The target is 5-hydroxyisourate hydrolase from Alphaproteobacteria.

Target sequence: MSASTTGRITTHVLDTATGRPGAGMAVTLVRLSPGAREPIGRFVTSADGRCDGPLLQGAAMTSGVYELTFDVSGWRGDATGFYDEIPIRFRVSDAAAHHHVPLILSPYGYSTYRGS

Starting nanobody, numbered sequentially along the chain: EVQLVESGGGLVQPGGSLTLSCAASGFTVSTNPMAWYRQAPGKKRELVAGISERGRTNYMDSVKGRFTISRDNAKNSVYLQMNSLRAEDTAVYYCATFLWYSSSYDNYVSVKTLWGQGTLVTVSS

Structure prediction before any mutation:
């Protein structure tokens, strides 16, 4: 068992169109394996654009491929925006490490990166 | 079959109180994140309050200390207690949840935001 008590996955949504946090956005986390997607959890960003604690932490952290999905169209409340949903797939190689994977969202573009 | 039905909206004077209710059917509130949003005329829909699957709450800054979100798992319902109401709280209030489902686009598990029909709250003297 290579699980760690210090590892975690977190996220943060910034809406660059307003300069404010992307509050109230649904976010899902899954773990991917060949032919399978394991649902880990569903989350909603709070007023500061972060989720209520880590999306995954501790013994549940394992190495592998994960995918965050941000429900942008649901967040807008209609289908008028360019993005419907934004998936971000990333690898966890060190399950003991913090993986901060934010969404920086613009109307016609987005950025993500690995922070800490 | 899956529904959210808001109720309890109405006309209230500034400083007054109102309790909104959201009855869920076709799914279980205790295993899903729930939230209240509002939309004033000509404005974007905005998060008001949320409650996670584990019961942790969050609030927009302008309502902290005045509004309380809660749920009753036995009644499969979510509530928003609104105190010290102000004119700027006037809006249609929506209950929402975020359900797992298989996307028809790509056979992947995804999430769908489910909205209620809304209930109007008017704060006016």
């Amino acid at each position: 068992m290579s699980a760690s008590t210090t590892g975690r996955i977190t996220t943060h949504v910034l809406d660059t169109a307003t300069g404010r946090p992307g509050a109230g956005m649904a976010v899902t986390l899954v773990r991917l394996s060949p032919g399978a997607r394991e649902p880990i959890g569903r989350f909603v960003t709070s007023a500061d654009g972060r989720c209520d604690g880590p999306l995954l932490q501790g013994a549940a952290m394992t190495s592998g491929v994960y995918e965050l999905t941000f429900d942008v169209s649901g967040w807008r409340g209609d289908a008028t925006g360019f993005y419907d949903e934004i998936p971000i797939r990333f690898r966890v190689s060190d399950a003991a490490a913090h993986h901060h994977v934010p969404l920086i969202l613009s109307p016609y573009g987005y950025s993500t990166y690995r922070g800490s | 079959e899956v529904q959210l039905v808001e109720s309890g909206g109405g006309l209230v004077q500034p400083g007054g109180s109102l309790t909104l209710s959201c009855a869920a059917s076709g799914f279980t509130v205790s295993t899903n994140p729930m939230a209240w949003y509002r939309q004033a005329p000509g404005k974007k829909r905005e998060l008001v309050a949320g409650i996670s699957e584990r019961g942790r709450t969050n609030y927009m800054d302008s309502v902290k200390g005045r509004f309380t979100i809660s749920r009753d798992n036995a009644k499969n319902s979510v509530y928003l207690q609104m105190n010290s109401l102000r004119a700027e709280d006037t809006a249609v209030y929506y209950c929402a949840t975020f359900l797992w489902y298989s996307s028809s686009y790509d056979n992947y598990v995804s999430v769908k935001t489910l909205w209620g029909q809304g209930t109007l709250v008017t704060v006016s003297s």

All structures and binding effects here are computed predictions that only experiments could confirm.

The first variant, p.Asn32Val + p.Ser52Asp, underperforms the starting nanobody in silico. Originally, Asn32 in the binder's CDR1 hydrogen-bonds to target Arg42, and Ser52 in CDR2 grazes target Asp52. The variant cannot be placed reliably on the target, so any explanation is inference: a valine side chain cannot hydrogen-bond, and the new aspartate would face a like charge. The starting design remains the incumbent, the best so far and the parent of the next variant.

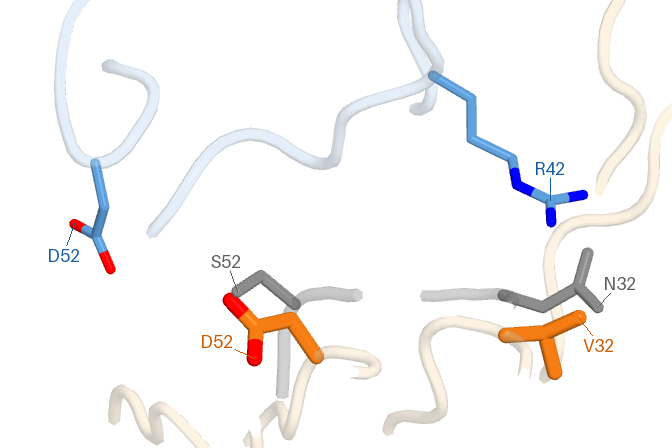
Close-up of p.Asn32Val + p.Ser52Asp, with old side chains in gray, new ones in orange, and target Arg42 and Asp52 in blue. These views use one predicted model apiece and draw its polar contacts as dashes; the text goes by what most predictions agree on, which may be fewer bonds.

In CDR3, p.Trp100Asn + p.Thr113Gln also underperforms in silico. Binder Trp100 lies across target Thr28, Pro39, Gly41 and Arg42, while binder Thr113 hydrogen-bonds to target Asp71. No dependable binding mode emerges for the variant. Asparagine probably covers too little of this strand surface, and the longer glutamine may misplace the hydrogen bond.

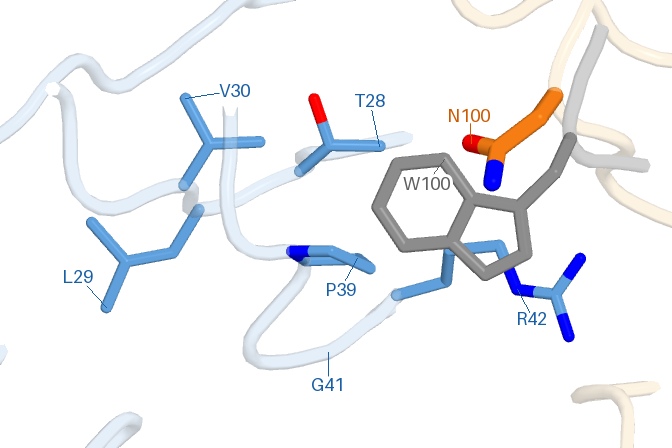
The p.Trp100Asn site, with target Thr28, Pro39, Gly41 and Arg42.

With p.Arg56Lys + p.Phe98Glu, the nanobody underperforms the incumbent in silico. Arg56 in CDR2 forms a salt bridge with target Asp52, and Phe98 in CDR3 rests on target Ala26 and Val44. The new contacts are uncertain, but lysine keeps its predecessor's charge, so placing glutamate on a nonpolar patch seems the likelier problem.

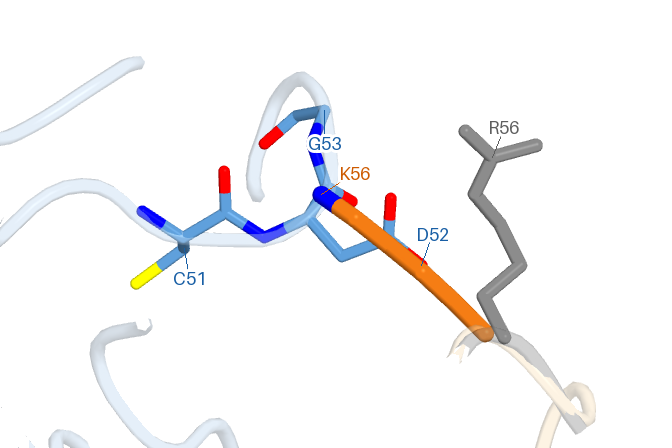
The p.Arg56Lys mutation, overlaid on the earlier design's pose, near target Cys51, Asp52 and Gly53.

The single mutation p.Asn32Asp outperforms the incumbent in silico. The hydrogen bond from this CDR1 position to target Arg42 becomes a salt bridge. Aspartate has nearly the shape of asparagine, so it plausibly adds charge attraction without needing more room. Elsewhere, binder Val111 trades contact with target Arg42 for Ala26. Asp32 is carried forward.

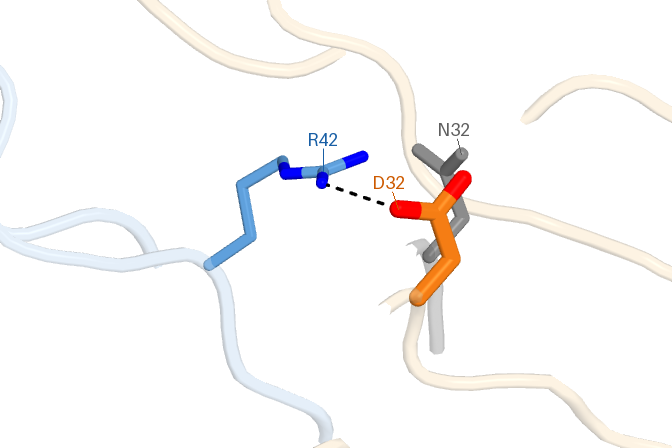
The p.Asn32Asp mutation beside target Arg42.

Next comes p.Asp32Leu + p.Thr113Arg, which underperforms the new incumbent in silico. Binder Leu32 still touches target Arg42 but cannot pair with its charge. Binder Arg113 forms a salt bridge with target Asp71 and reaches Gly74, replacing threonine's hydrogen bonds to Asp71. A new salt bridge need not repay the interactions given up, although the two mutations' effects cannot be separated here.

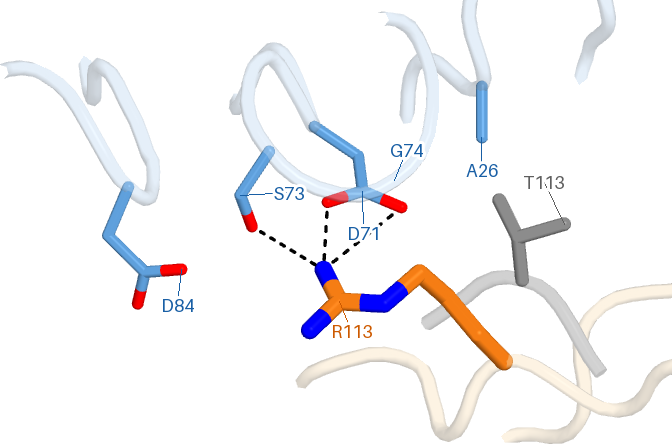
The p.Thr113Arg site, with target Asp71, Gly74 and Asp84.

The pair p.Ser52Thr + p.Thr113Val underperforms by a wide margin in silico. In the incumbent, binder Ser52 hydrogen-bonds to target Asp52, and binder Thr113 to target Asp71; the variant has no trustworthy placement. Both mutations look mild, yet valine removes a hydroxyl, and threonine's extra methyl may crowd the CDR2 contact.

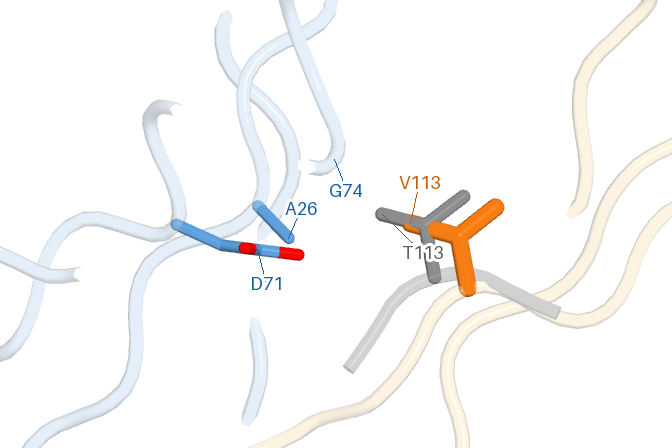
The p.Thr113Val mutation near target Ala26, Asp71 and Gly74.

Combining p.Asn58Ser + p.Trp100Tyr gives a variant that underperforms in silico. Both side chains shrink: Asn58 in CDR2 sits against target Ser46, and binder Trp100 covers the patch around target Pro39. Reduced coverage is a possible cause, but the modelled complex is too uncertain to implicate either mutation.

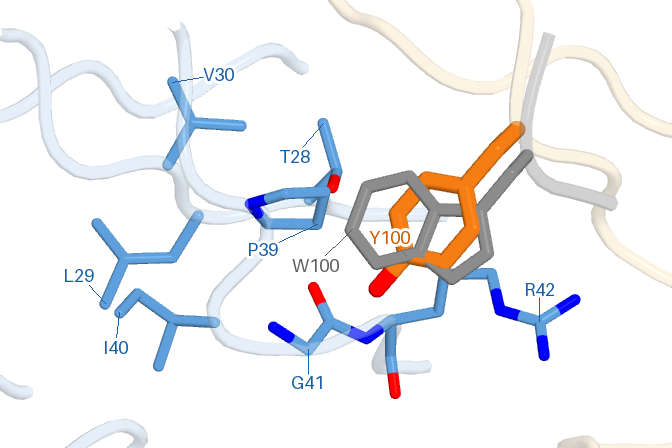
The p.Trp100Tyr site, with target Thr28, Pro39, Gly41 and Arg42.

At adjacent CDR3 positions, p.Tyr108Arg + p.Val109Ile outperforms the incumbent in silico. Binder Tyr108 leans on target Arg37; arginine keeps that contact, reaches Pro87 and forms salt bridges with target Glu67 and Glu85. Binder Ile109 settles against target Val30, Arg37 and Pro39, which valine only skims. Binder Asn58 also gains a hydrogen bond to the backbone of target Ala47. Charge pairing and fuller packing may both contribute, and both mutations are kept.

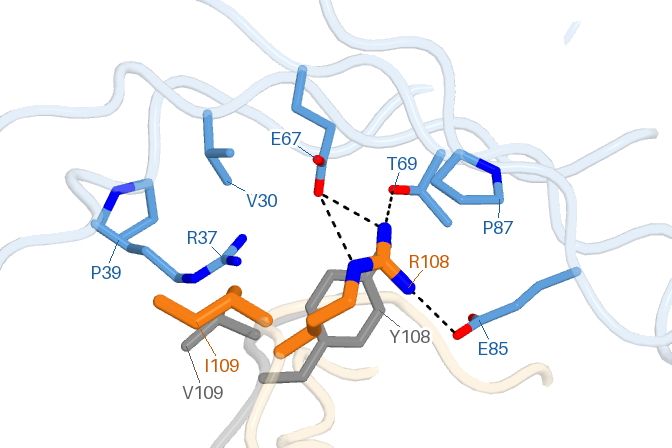
View of p.Tyr108Arg + p.Val109Ile with target Val30, Arg37, Pro39, Glu67 and Glu85.

The variant p.Glu53Thr + p.Phe98Tyr underperforms in silico. Glu53 in CDR2 rests on target Phe43, whereas threonine finds no lasting partner. Binder Tyr98 keeps target Val44 but loses Ala26 and the backbone hydrogen bond to Arg42. The nanobody shifts, breaking its Asp32 salt bridge and bringing its Arg108 near the like-charged target Arg89. The added hydroxyl may fit poorly on the nonpolar patch.

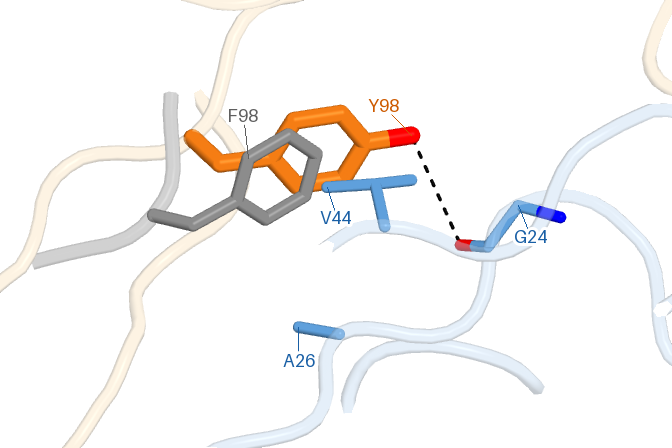
The p.Phe98Tyr mutation beside target Gly24, Ala26 and Val44.

On its own, p.Leu99Ile roughly matches the incumbent in silico. Either side chain at this CDR3 position makes only glancing contact with target Arg42, so rearranging the branch probably changes little at the interface. Leu99 stays.

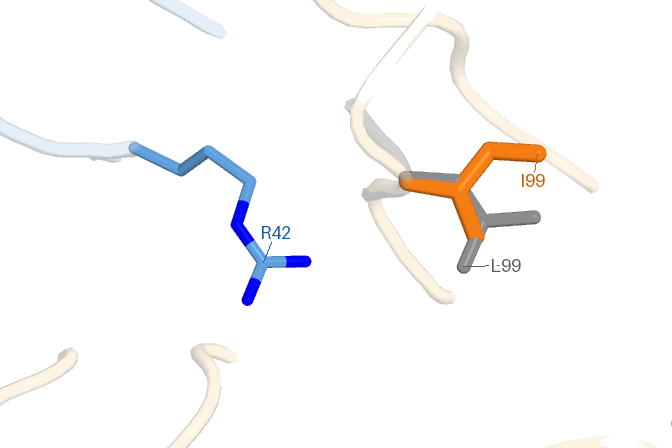
The p.Leu99Ile site next to target Arg42.

Introducing p.Ser52Tyr + p.Arg108Pro makes the nanobody underperform severely in silico. No credible bound arrangement is found. Proline cannot reproduce the salt bridges from binder Arg108 to target Glu67 and Glu85, and it may distort CDR3. Tyrosine puts a bulky ring where a small serine hydrogen-bonds to target Asp52.

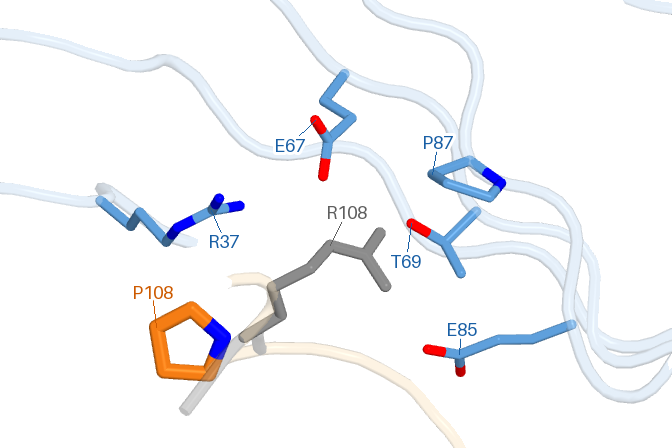
The p.Arg108Pro mutation among target Arg37, Glu67, Glu85 and Pro87.

The combination p.Trp100Tyr + p.Val111Ile outperforms the incumbent in silico. Binder Tyr100 retains target Pro39, Gly41 and Arg42 but gives up Thr28. Binder Ile111 keeps valine's contacts with target Ala26 and Thr28 and adds Val27 and Arg42, while neighboring Ser110 now meets target Thr69. Both mutations are carried forward. Tyr100 appeared earlier in an underperforming pair, which suggests that its partner mutation or background matters; neither variant shows that it helps by itself.

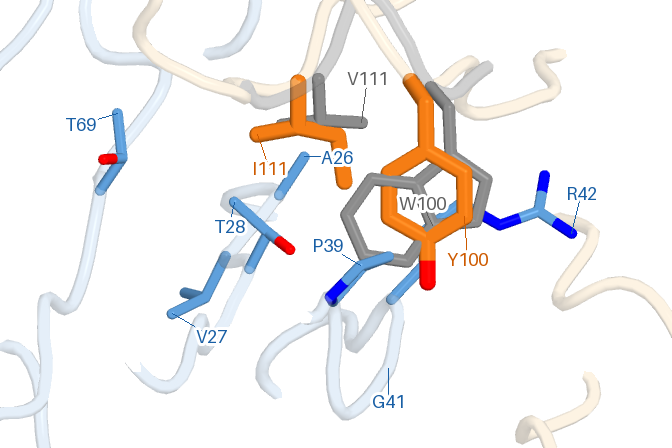
View of p.Trp100Tyr + p.Val111Ile with target Ala26, Val27, Thr28, Pro39 and Arg42.

Against this incumbent, p.Tyr100Asp + p.Ile109Phe underperforms heavily in silico. Binder Asp100 loses the ring's packing on target Pro39 and Gly41 and hardly reaches Arg42, despite their opposite charges. Binder Phe109 touches the same target residues as isoleucine. The contacts therefore point toward the missing ring at position 100, though strain from phenylalanine cannot be excluded.

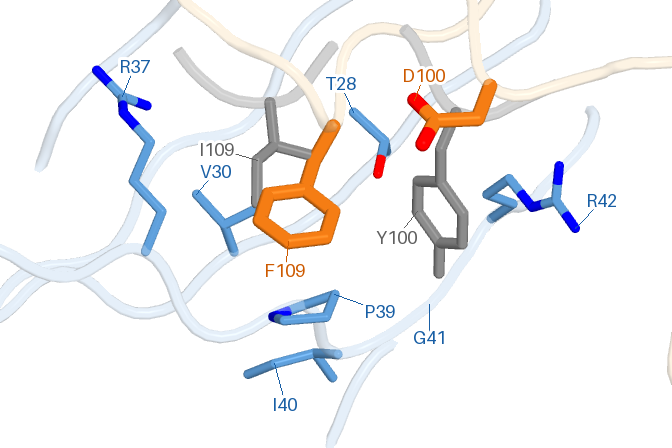
View of p.Tyr100Asp + p.Ile109Phe with target Val30, Arg37, Pro39 and Arg42.

A variant carrying p.Ile111Val + p.Thr113Ile greatly underperforms in silico. Binder Val111 keeps the same target neighbors with a smaller side chain. Binder Ile113 loses threonine's hydrogen bonds to target Asp71 and only brushes the surface. Binder Lys112 picks up a salt bridge to that aspartate, apparently too little to offset the lost bonds and possibly looser packing.

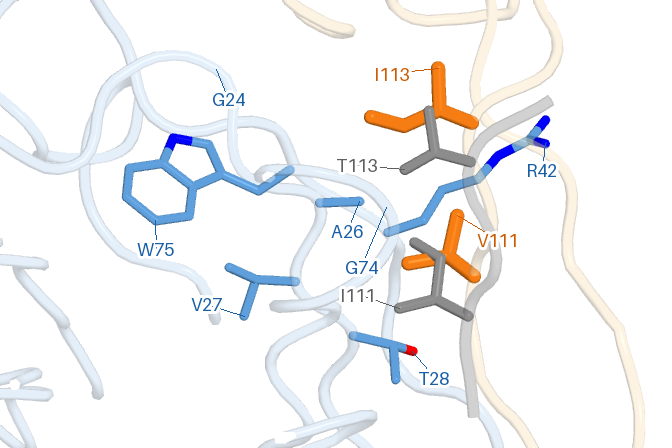
View of p.Ile111Val + p.Thr113Ile with target Ala26, Thr28, Arg42 and Gly74.

For p.Arg54Ser + p.Ile111Val, the result is again marked underperformance in silico. Arg54 in CDR2 hydrogen-bonds to the backbone of target Asp52 and Pro54, while the shorter serine makes no stable contact. Nearby binder Arg56 also loses its salt bridge to target Asp52, and binder Val111 no longer touches target Val27. Two separate parts of the interface seem to loosen together.

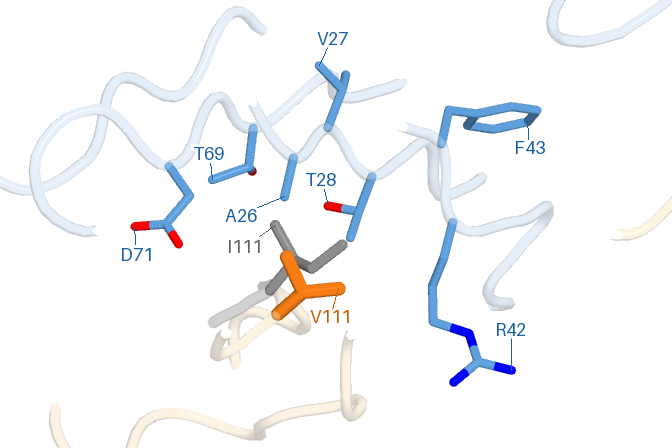
The p.Ile111Val site, with target Ala26, Val27, Thr28 and Arg42.

The reversion p.Arg108Tyr underperforms in silico. Tyrosine hydrogen-bonds to target Glu85 but forfeits arginine's salt bridges with Glu67 and Glu85, its hydrogen bond to Thr69 and its contact with Pro87. Because nothing else is mutated, this variant isolates a predicted benefit of binder Arg108, most likely from matching the target's acidic patch.

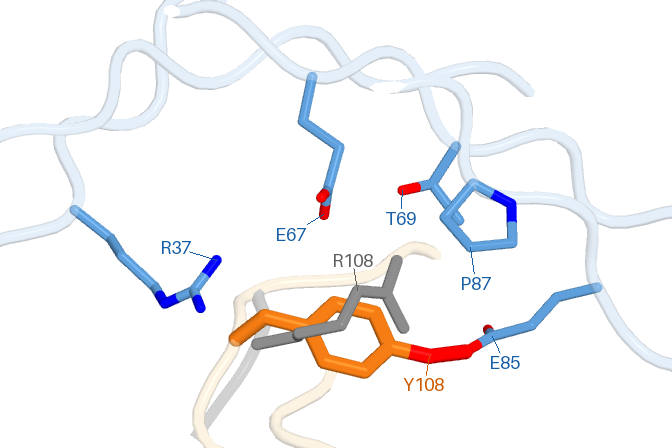
The p.Arg108Tyr mutation among target Glu67, Thr69, Glu85 and Pro87.

With p.Asn107Leu + p.Ile111Val, the design underperforms substantially in silico. The backbone hydrogen bond from Asn107 in CDR3 to target Arg37 disappears with leucine, and binder Val111 and Pro33 both lose contact with target Arg42. Every variant restoring Val111 falls far behind, which suggests that isoleucine's extra bulk matters, although each also carries a second mutation.

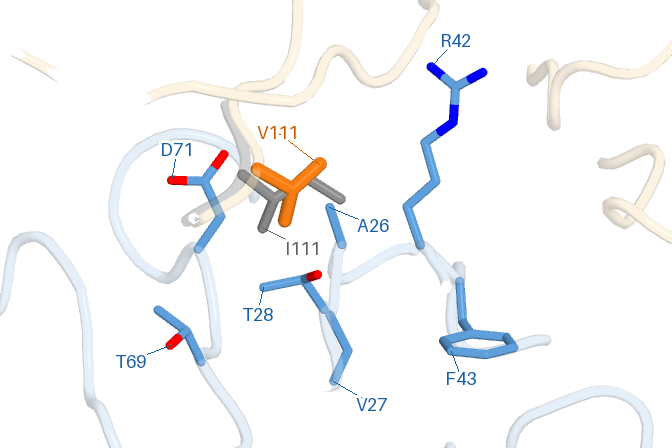
The p.Ile111Val mutation near target Ala26, Val27, Thr28 and Arg42.

The pair p.Ser52Tyr + p.Thr113His underperforms by a large margin in silico. Binder His113 keeps the hydrogen bonds to target Asp71 and adds contacts with Gly24, Met25, Ala26 and Trp75. Binder Tyr52, however, exchanges serine's hydrogen bond to target Asp52 for contact with Val44. Binder Arg54 loses its bond to target Pro54, and binder Arg56 its salt bridge. Disruption of CDR2 plausibly outweighs anything histidine adds.

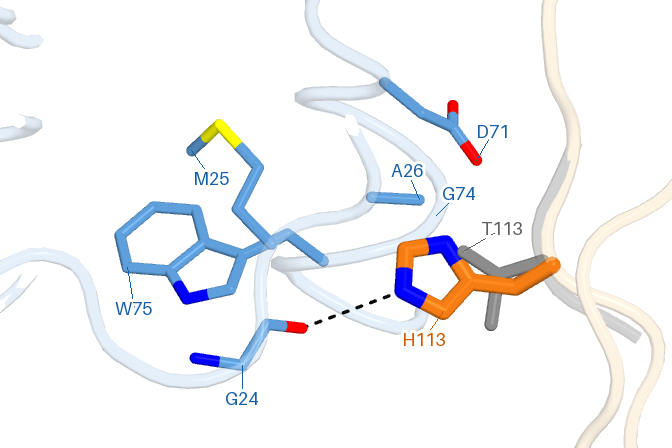
The p.Thr113His site, with target Gly24, Met25, Asp71 and Trp75.

The best design overall is p.Asn32Asp + p.Trp100Tyr + p.Tyr108Arg + p.Val109Ile + p.Val111Ile. It far outperforms the starting nanobody in silico, and its interface is predicted with confidence.

Final sequence: EVQLVESGGGLVQPGGSLTLSCAASGFTVSTDPMAWYRQAPGKKRELVAGISERGRTNYMDSVKGRFTISRDNAKNSVYLQMNSLRAEDTAVYYCATFLYYSSSYDNRISIKTLWGQGTLVTVSS

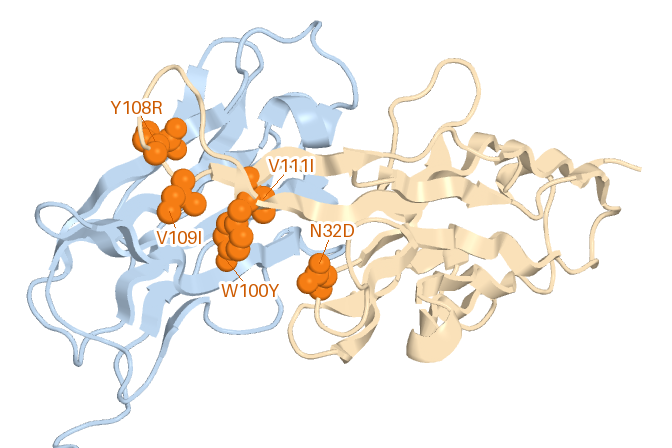
The whole final complex, with the target in pale blue, the binder in pale orange, and side chains that differ from the start as orange spheres.

The predictions favor a binder that pairs with this target's exposed charges while covering its strand surface. The clearest evidence, from single mutations, supports aspartate at binder position 32 facing target Arg42, and arginine at 108 facing target Glu67 and Glu85. Paired mutations suggest that CDR3 also needs phenylalanine at 98 against target Ala26 and Val44, an aromatic ring at 100 over target Pro39 and Gly41, and isoleucines at 109 and 111 along the strands.

Around target Asp52, the favored binder keeps a small Ser52 alongside Arg54 and Arg56, and at target Asp71 it keeps the hydrogen-bonding Thr113. The predictions argue against enlarging binder position 52, putting acids in place of the rings at 98 or 100, making 113 nonpolar, or removing the charges at 32 and 108. Extra contacts alone are a poor guide when they come at the cost of these interactions.